Biochemist: The target is a ChrR-like cupin domain-containing protein from an unclassified Paraburkholderia, possibly just one domain of it. The binder is a nanobody, numbered sequentially rather than by an antibody scheme.

Target: MLIKRQTETEWIEAGVPGVQNAILWGTKQGDGGHLTRFEANARAPRHSHVGAWEQIYVVQGHLKLGGIDIRTGDTVYSQGDDEHDAVAIEETIVLVTHHGGTQPGE

Starting nanobody: QVQLVESGGGSVQAGGSLRLSCAASGSNFSVEYWGWFRQAPGKEREGVAALMVPGGTKYYANSVKGRFTVSLDNAKNTVYLQMNSLKPEDTALYYCAAWVIDTDDGDVGPAPLYWGQGTQVTVSA

Computed backbone of the complex, before any changes:
Amino acid sequence: MLIKRQTETEWIEAGVPGVQNAILWGTKQGDGGHLTRFEANARAPRHSHVGAWEQIYVVQGHLKLGGIDIRTGDTVYSQGDDEHDAVAIEETIVLVTHHGGTQPGE
Amino acid sequence: QVQLVESGGGSVQAGGSLRLSCAASGSNFSVEYWGWFRQAPGKEREGVAALMVPGGTKYYANSVKGRFTVSLDNAKNTVYLQMNSLKPEDTALYYCAAWVIDTDDGDVGPAPLYWGQGTQVTVSA
């Protein structure tokens, strides 16, 4: 059992205005979890990756994902070949978990 | 333990190109997230580009989008930053950071963060 305390969270700017990431846990087999924090109106880039699966849980806030409104408590499960942009309607924190599969660049 | 070593810095005229490398070395590890950062004298550190290894998501600062490209050779644990159309305001110490999984195979790890020591990029007018 691994416990990551909220006080141990390290936010690192993603390089995109208003977006930060914090890695929580992982395995060497490509499983892991991270938080993404958005300022209002911040936009995260689209991505595409064959064989990876993600679950996105909105811890708090309001995100438009591919034009669909996702709010506090909502869950999204998607495959890595689905391209979605994300736009925060307000300050938003999401938990992203990803499941092992084909690693990018391998 | 993991070490990050940057290379590829140097001096170039405005409009030129450089390719930076950041190699992670150690035994029995994987990298979850790569970040490129820079700090110019008298300025705060800023994120330049990043890559989330699962999912392949790439991030770019607005000031470098369209000019810089991050890429990964995951088999070599090496991330690259291709810097084109360099401007004098790109002059800075460039360094990488990595969130690393170094636990036993199949085990969940806390993903400690490591930083490189940096490579200088100087762009003259």
């Amino acid at each position: 059992m691994l416990i990551k305390r909220q006080t141990e969270t390290e936010w690192i700017e993603a390089g995109v205005p208003g977006v930060q990431n914090a890695i929580l846990w992982g395995t060497k087999q490509g499983d892991g979890g991270h938080l993404t924090r958005f300022e209002a109106n911040a936009r995260a880039p689209r991505h595409s990756h064959v064989g990876a699966w993600e679950q996105i849980y909105v811890v708090q806030g309001h995100l438009k994902l591919g034009g669909i409104d996702i709010r506090t408590g909502d869950t999204v499960y998607s495959q890595g070949d689905d391209e979605h942009d994300a736009v925060a309607i307000e300050e938003t924190i999401v938990l992203v978990t990803h499941h092992g599969g084909t690693q990018p660049g391998e | 333990q993991v070490q990050l070593v940057e290379s590829g810095g140097g001096s170039v005229q405005a409009g030129g190109s450089l390719r930076l490398s950041c190699a992670a070395s150690g035994s029995n590890f994987s990298v979850e997230y790569w970040g490129w950062f820079r700090q110019a004298p008298g300025k705060e550190r800023e994120g330049v580009a990043a890559l989330m290894v699962p999912g392949g998501t790439k991030y770019y600062a607005n000031s470098v989008k369209g000019r810089f490209t991050v890429s990964l050779d995951n088999a070599k644990n090496t991330v690259y930053l291709q810097m084109n159309s360099l401007k004098p305001e790109d002059t800075a110490l460039y360094y990488c950071a990595a969130w690393v999984i170094d636990t036993d195979d199949g085990d969940v790890g806390p993903a400690p963060l490591y930083w490189g020591q940096g490579t200088q990029v100087t762009v003259s007018a």

Where is the site?

Structural biologist: It covers the target's strand from N21 to T27, nearby loops and a patch around H47 and H98. Every structure and binding outcome here is computed, not measured. Each step mutates the template, our best nanobody so far.

Biochemist: First is G109R in CDR3, where the glycine backbone hydrogen-bonds to that of the target's G26. If built, would it beat the template?

Structural biologist: Probably not; it is predicted to fall far short, with no reliable placement on the target. A long, charged side chain may not fit where the backbones meet.

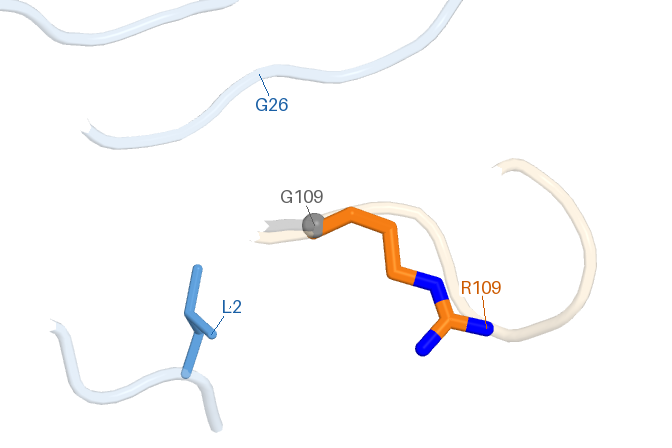
G109R near the target's L2 and G26, with the old side chain gray, the new one orange and target residues blue. Each close-up shows one of several predicted models, with close polar atoms joined by dashes; some don't hold up in repeat predictions, and the text doesn't count them.

Biochemist: CDR1's N28 hydrogen-bonds to the target's K28, and the backbone of CDR3's G106 to its Q29. Gain, loss or no change from N28L with G106N?

Structural biologist: A predicted loss, and the binding mode becomes uncertain. Leucine may suit the lysine's polar surroundings poorly, but either mutation could be responsible.

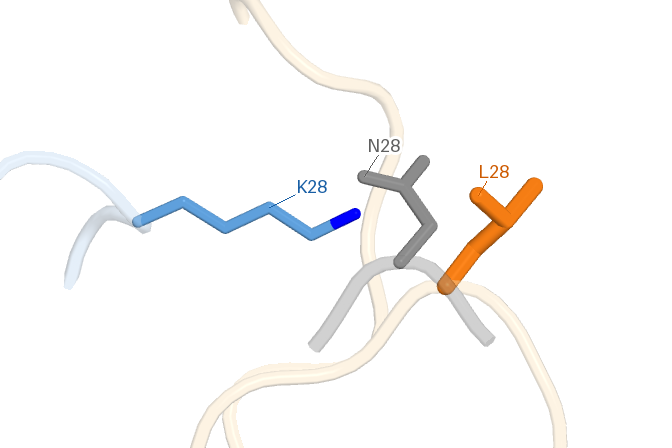
N28L beside the target's K28.

Biochemist: CDR1's Y33 hydrogen-bonds to the target's N21 and lies against N21 and I23, while CDR2's M52 contacts I23 and H34. Does Y33F with M52N hold the target more firmly?

Structural biologist: No, less firmly by prediction, without a dependable pose. Removing both a hydroxyl and a hydrophobic side chain plausibly loosens the grip on that strand.

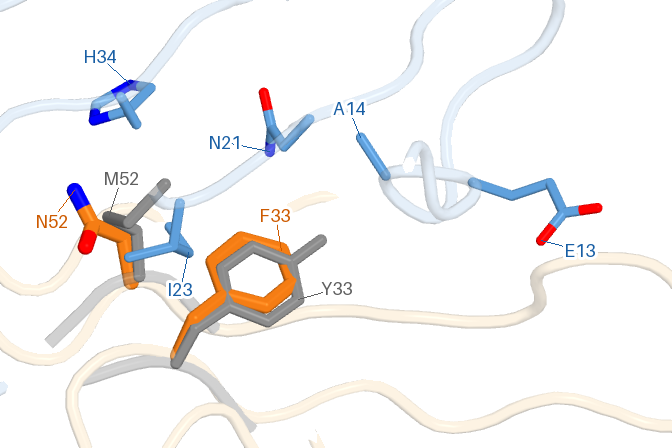
Y33F and M52N with the target's N21, I23 and H34.

Biochemist: Like N28, CDR3's T103 hydrogen-bonds to the target's K28, using its backbone. Is N28G with T103S a better binder?

Structural biologist: No, it is predicted to be on par, so the template stays. Both backbones still bond to K28, and framework W115 reaches the target's I12. The asparagine side chain looks dispensable.

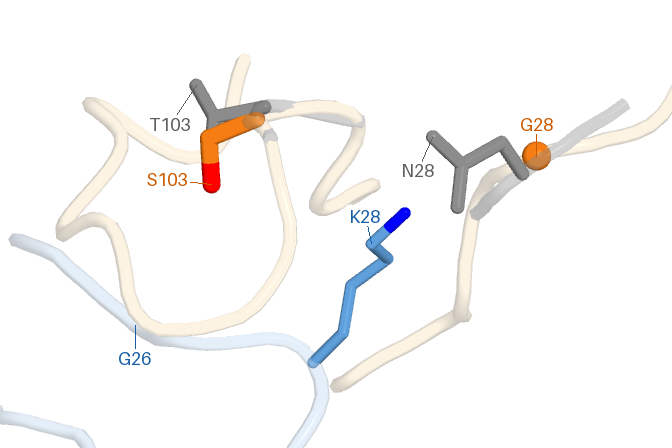
N28G and T103S near the target's G26 and K28.

Biochemist: Would I regret ordering Y33I, which replaces the tyrosine on the target's N21 and I23?

Structural biologist: Probably; predicted binding gets much worse, and no convincing complex emerges. Isoleucine has neither the flat ring nor the hydroxyl, so hydrophobicity alone seems insufficient.

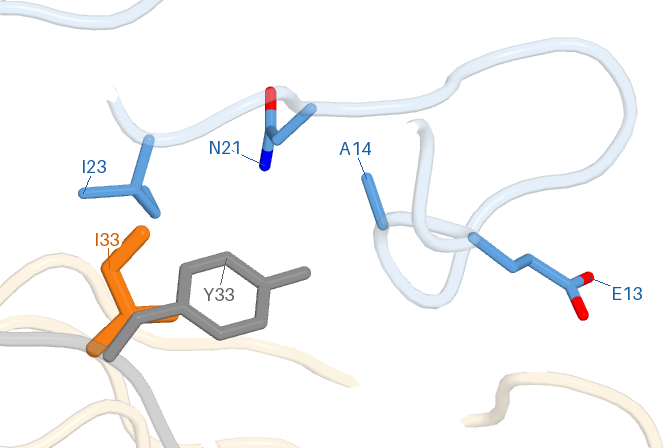
Y33I facing the target's N21 and I23.

Biochemist: CDR2's G55 only grazes the target's H47, S48, H49 and P104, and CDR3's A111 rests on its I23. True or false: G55L with A111I binds less tightly.

Structural biologist: True, as modelled. L55 reaches the target's H98, and I111 touches I23 and W25. However, the binder's S30, M52 and L113 lose contact with K28, I23 and I12, respectively. The added bulk may push neighbors away.

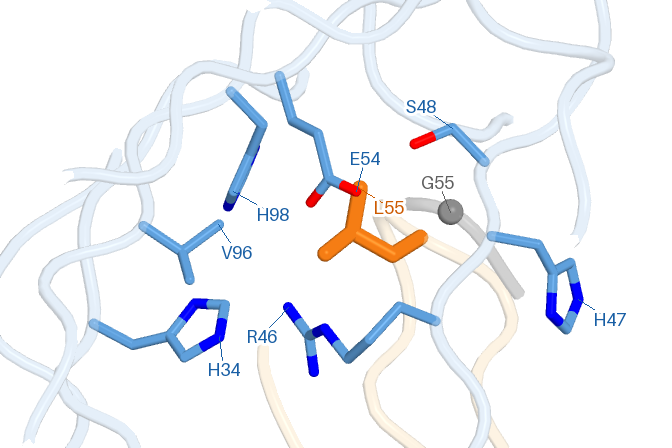
G55L among the target's H34, H47, E54 and H98.

Biochemist: CDR3's W99 covers the target's E10, I12 and I23. Would W99V beat the template if paired with Y33F, at the tyrosine bonded to N21?

Structural biologist: Probably not; it is expected to fall short, and its placement is unreliable. Valine may leave the isoleucines uncovered, though the missing hydroxyl could also explain it.

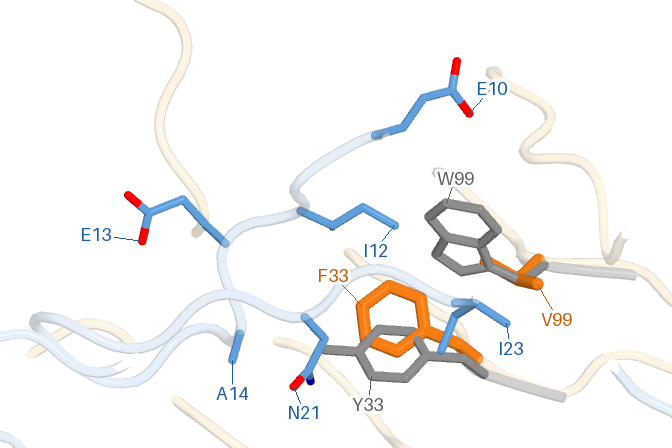
Y33F and W99V with the target's I12, N21 and I23.

Biochemist: CDR3's D104 just brushes the target's K28, and A111 sits on its I23. Gain, loss or no change from D104S with A111E?

Structural biologist: A large predicted loss, with no trustworthy pose. I suspect the cost of burying a carboxylate against isoleucine, although A111E is not isolated.

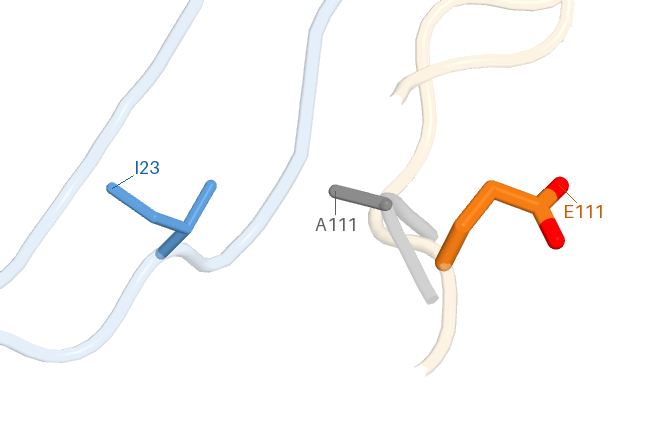
A111E by the target's I23, with the variant laid onto the earlier design's pose.

Biochemist: CDR1's S30 leans on the target's K28. Does S30Y with A111Y, again opposite I23, bind more firmly?

Structural biologist: No, far less firmly in the prediction, and the complex is poorly defined. Each larger residue at 111 has come with a loss, suggesting a tight space, but always alongside another mutation.

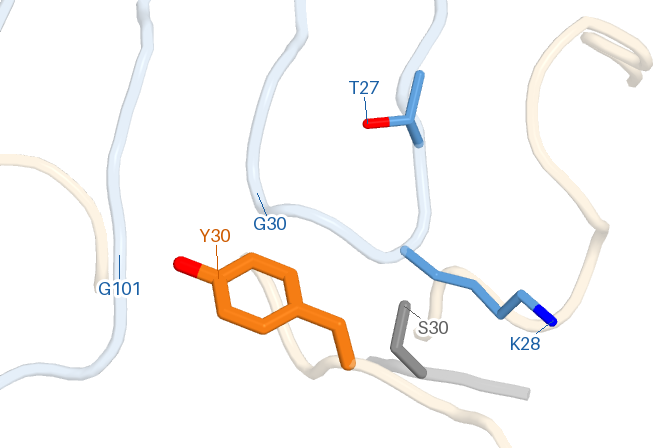
S30Y near the target's T27, K28 and G30.

Biochemist: CDR2's G56 makes only glancing contact with the target's H47, H49 and P104. Is G56F the better binder?

Structural biologist: No, they're predicted to be on par, and we keep the template. The ring lies against the target's H49 and Q103, and the binder's W99 picks up A22. This polar edge apparently accepts bulk without rewarding it.

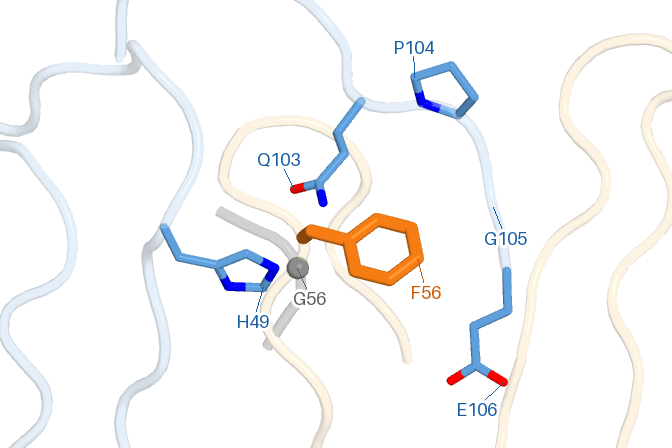
G56F beside the target's H49, Q103 and P104.

Biochemist: Would I regret G55L with W99F? That changes the glycine skimming the target's H47 to H49 and the tryptophan over E10, I12 and I23.

Structural biologist: No, predicted binding improves, and this becomes the template. L55 meets H98, while F99 keeps I12 and I23. The binder's Y33 gains I12, its P54 gains G30, and framework R45 forms a salt bridge with the target's E13. A smaller ring may let the surfaces settle closer, though neither mutation is tested alone. Since G55L appears here too, A111I becomes the likelier cause of the earlier loss.

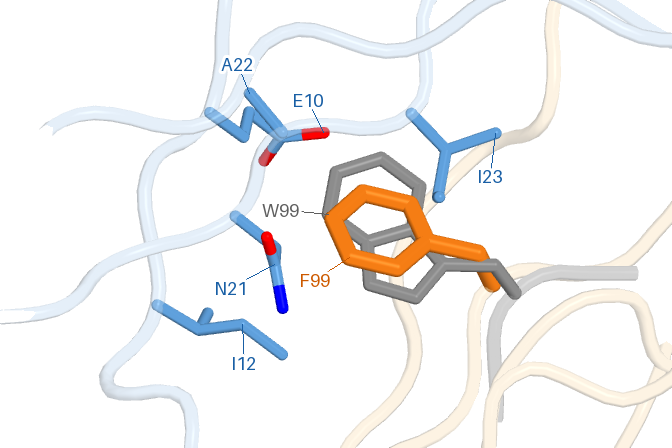
W99F over the target's E10, I12 and I23.

Biochemist: The binder's Y59 lies across the target's A14, V16 and P45. True or false: Y59S binds less tightly.

Structural biologist: False; predicted binding is roughly equal, so it isn't kept. Serine hydrogen-bonds to A14's backbone, perhaps offsetting the lost packing, while the binder's S30 leaves K28.

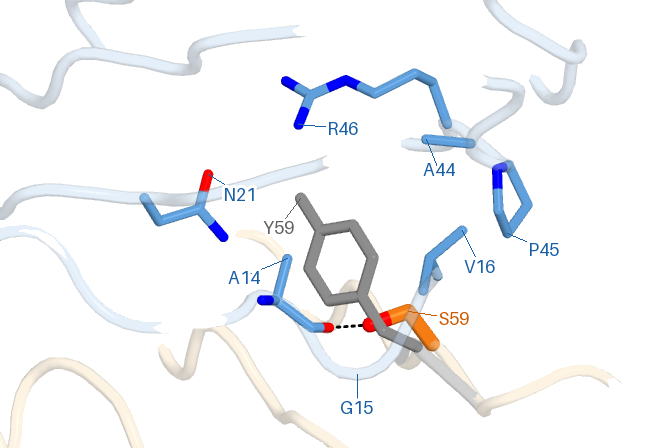
Y59S near the target's A14, V16 and P45.

Biochemist: CDR2's P54 rests against the target's G30 and H98. If built, would P54S beat the template?

Structural biologist: Most likely, yes; it is predicted to bind better and is carried forward. Serine stays against G30 and hydrogen-bonds to its backbone, which proline cannot do. That probably outweighs the binder's E32 slipping off I23.

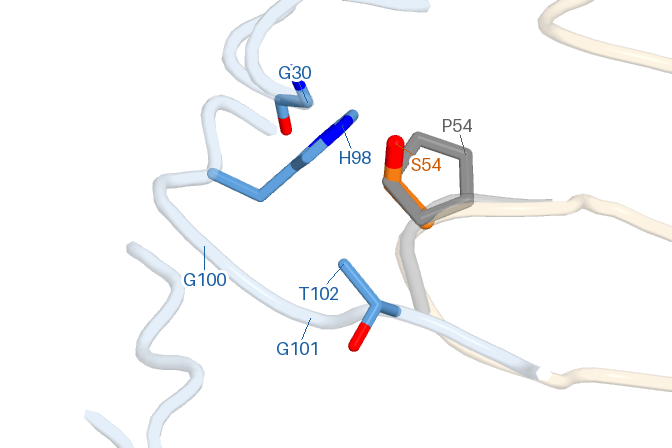
P54S with the target's G30 and H98.

Biochemist: Gain, loss or no change from G106Q, at the glycine whose backbone bonds to the target's Q29?

Structural biologist: No predicted change, so the template stands. Glutamine hardly reaches Q29, but the backbone of the binder's D105 takes over the bond, suggesting an adaptable loop.

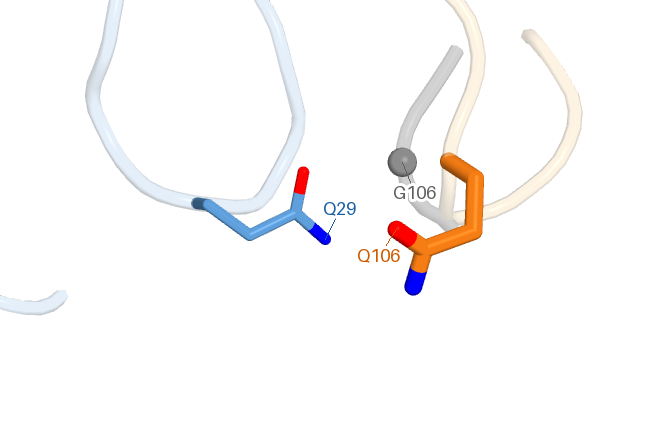
G106Q next to the target's Q29.

Biochemist: D105 itself forms a salt bridge with the target's K28. Does D105Y bind more firmly?

Structural biologist: No, less firmly, as computed. Tyrosine finds no stable partner. The binder's N28 also loses its bonds to K28, and T57 leaves P45. Fresh packing on the target's I23, T27 and K28 apparently cannot replace the charge pairing.

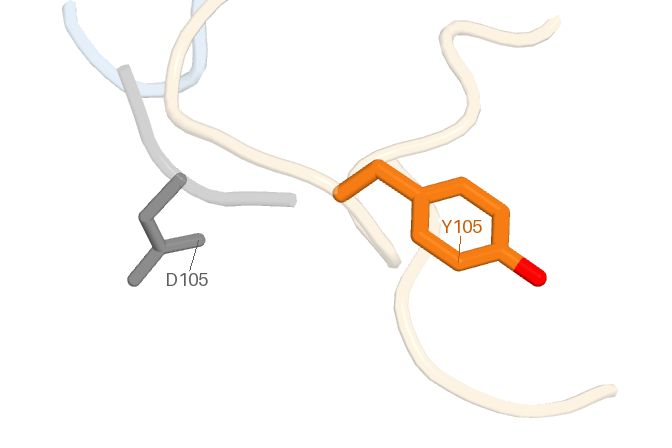
D105Y, with the old binder laid onto the new pose and no target residue close enough to draw.

Biochemist: CDR2's A50 scarcely contacts the target's A14. Is A50P the better binder?

Structural biologist: No, it's predicted to be poorer. Proline presses on the target's A14 and G15, and hydrogen bonds form to E13, P45 and H98. But the binder's Y33 leaves N21, and S54 loses its bond to G30. The rigid ring may shift the binder away from more valuable contacts.

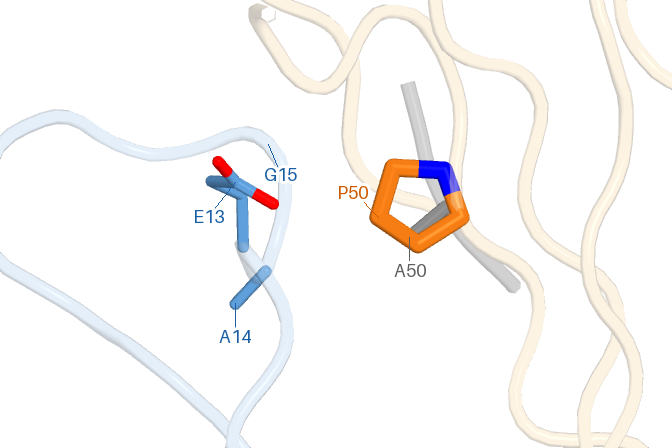
A50P by the target's E13, A14 and G15.

Biochemist: Y33 now touches the target's I12, N21 and I23, still hydrogen-bonding to N21. Would I regret Y33W?

Structural biologist: Probably; predicted binding gets much worse. Tryptophan keeps only I12. CDR2 rearranges, bonding to the target's H49 and H98 but giving up the G30 bond and T57's contact with P45. Taken with the phenylalanine and isoleucine variants, this suggests tyrosine's size and hydroxyl both matter.

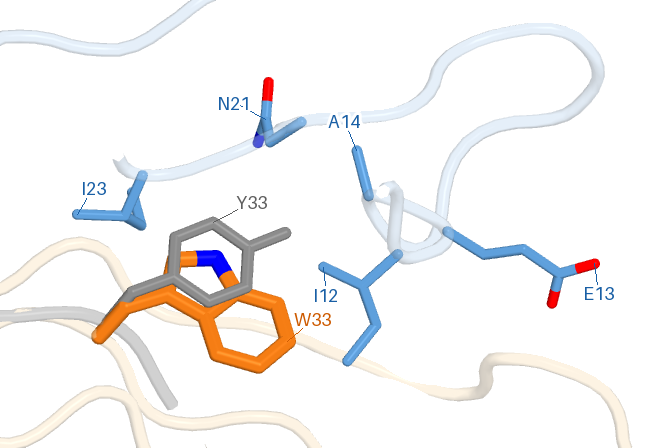
Y33W with the target's I12, N21 and I23.

Biochemist: F99 sits over the target's E10, I12 and I23, and CDR3's I101 along its G26, T27 and K28. True or false: F99E with I101L binds less tightly.

Structural biologist: True, far less tightly by prediction, with no credible pose. Glutamate would face hydrophobic residues and the like-charged E10, making it the likelier cause, though I101L may contribute.

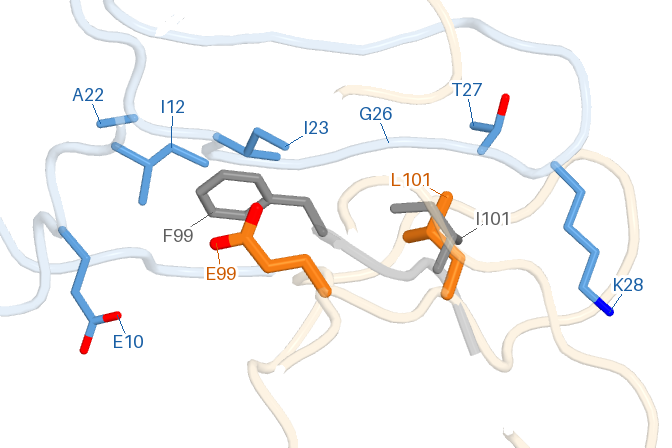
F99E and I101L along the target's E10, I12, I23 and G26 to K28.

Biochemist: G109 pairs backbones with the target's G26, while the binder's P110 touches L2 and bonds through its backbone to K4. Would G109S with P110L beat the template?

Structural biologist: Most likely, yes; predicted binding improves, and both are kept. Serine preserves the G26 bond, apparently fitting where arginine does not. L110 contacts the target's L2 and I3, and the binder's A111 now pairs backbones with L24. F99 gains A22, N28 and T103 lose their bonds to K28, and T103 leans on it instead. Removing proline may let CDR3 lie along the target's strand, though the mutations' contributions can't be separated.

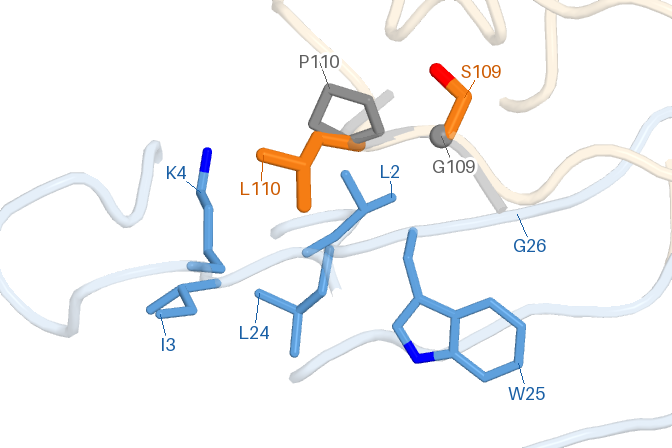
G109S and P110L beside the target's L2, I3, L24 and G26.

Biochemist: Which design is best overall?

Structural biologist: The one carrying P54S, G55L, W99F, G109S and P110L. It is predicted to bind far better than the start, with a confidently modelled interface.

Final nanobody: QVQLVESGGGSVQAGGSLRLSCAASGSNFSVEYWGWFRQAPGKEREGVAALMVSLGTKYYANSVKGRFTVSLDNAKNTVYLQMNSLKPEDTALYYCAAFVIDTDDGDVSLAPLYWGQGTQVTVSA

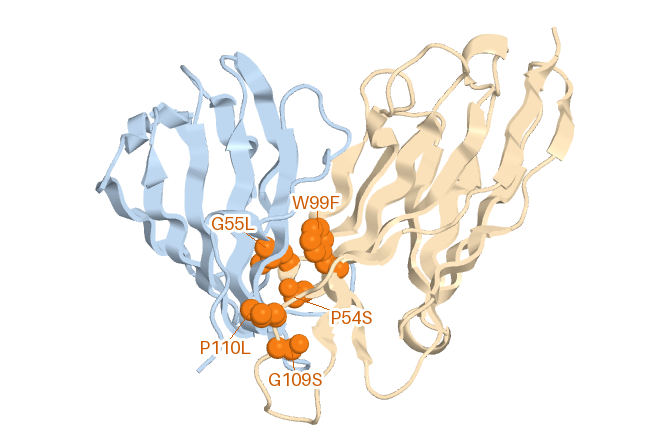
The whole final complex, with the target pale blue, the binder pale orange and side chains that differ from the start as orange spheres.

Biochemist: So what does this target want from a binder?

Structural biologist: The predictions favor covering the target's I12 and I23 with the binder's tyrosine at 33, bonded to N21, and an aromatic at 99, best as phenylalanine alongside L55. They favor CDR3 pairing backbones with the target's L24 and G26, using small residues at 109 and 111 and leucine at 110 against L2 and I3. In CDR2, they favor serine at 54 and leucine at 55, by the target's G30 and H98. Aspartate at 105 is worth keeping, although its salt bridge is not evident in the final model, while positions 56, 59 and 106 tolerate the changes tried.

They argue against replacing Y33, and against arginine at 109, proline at 50 or tyrosine at 105. Less certainly, because those mutations come in pairs, they disfavor bulk at 111 and negative charge facing the target's isoleucines.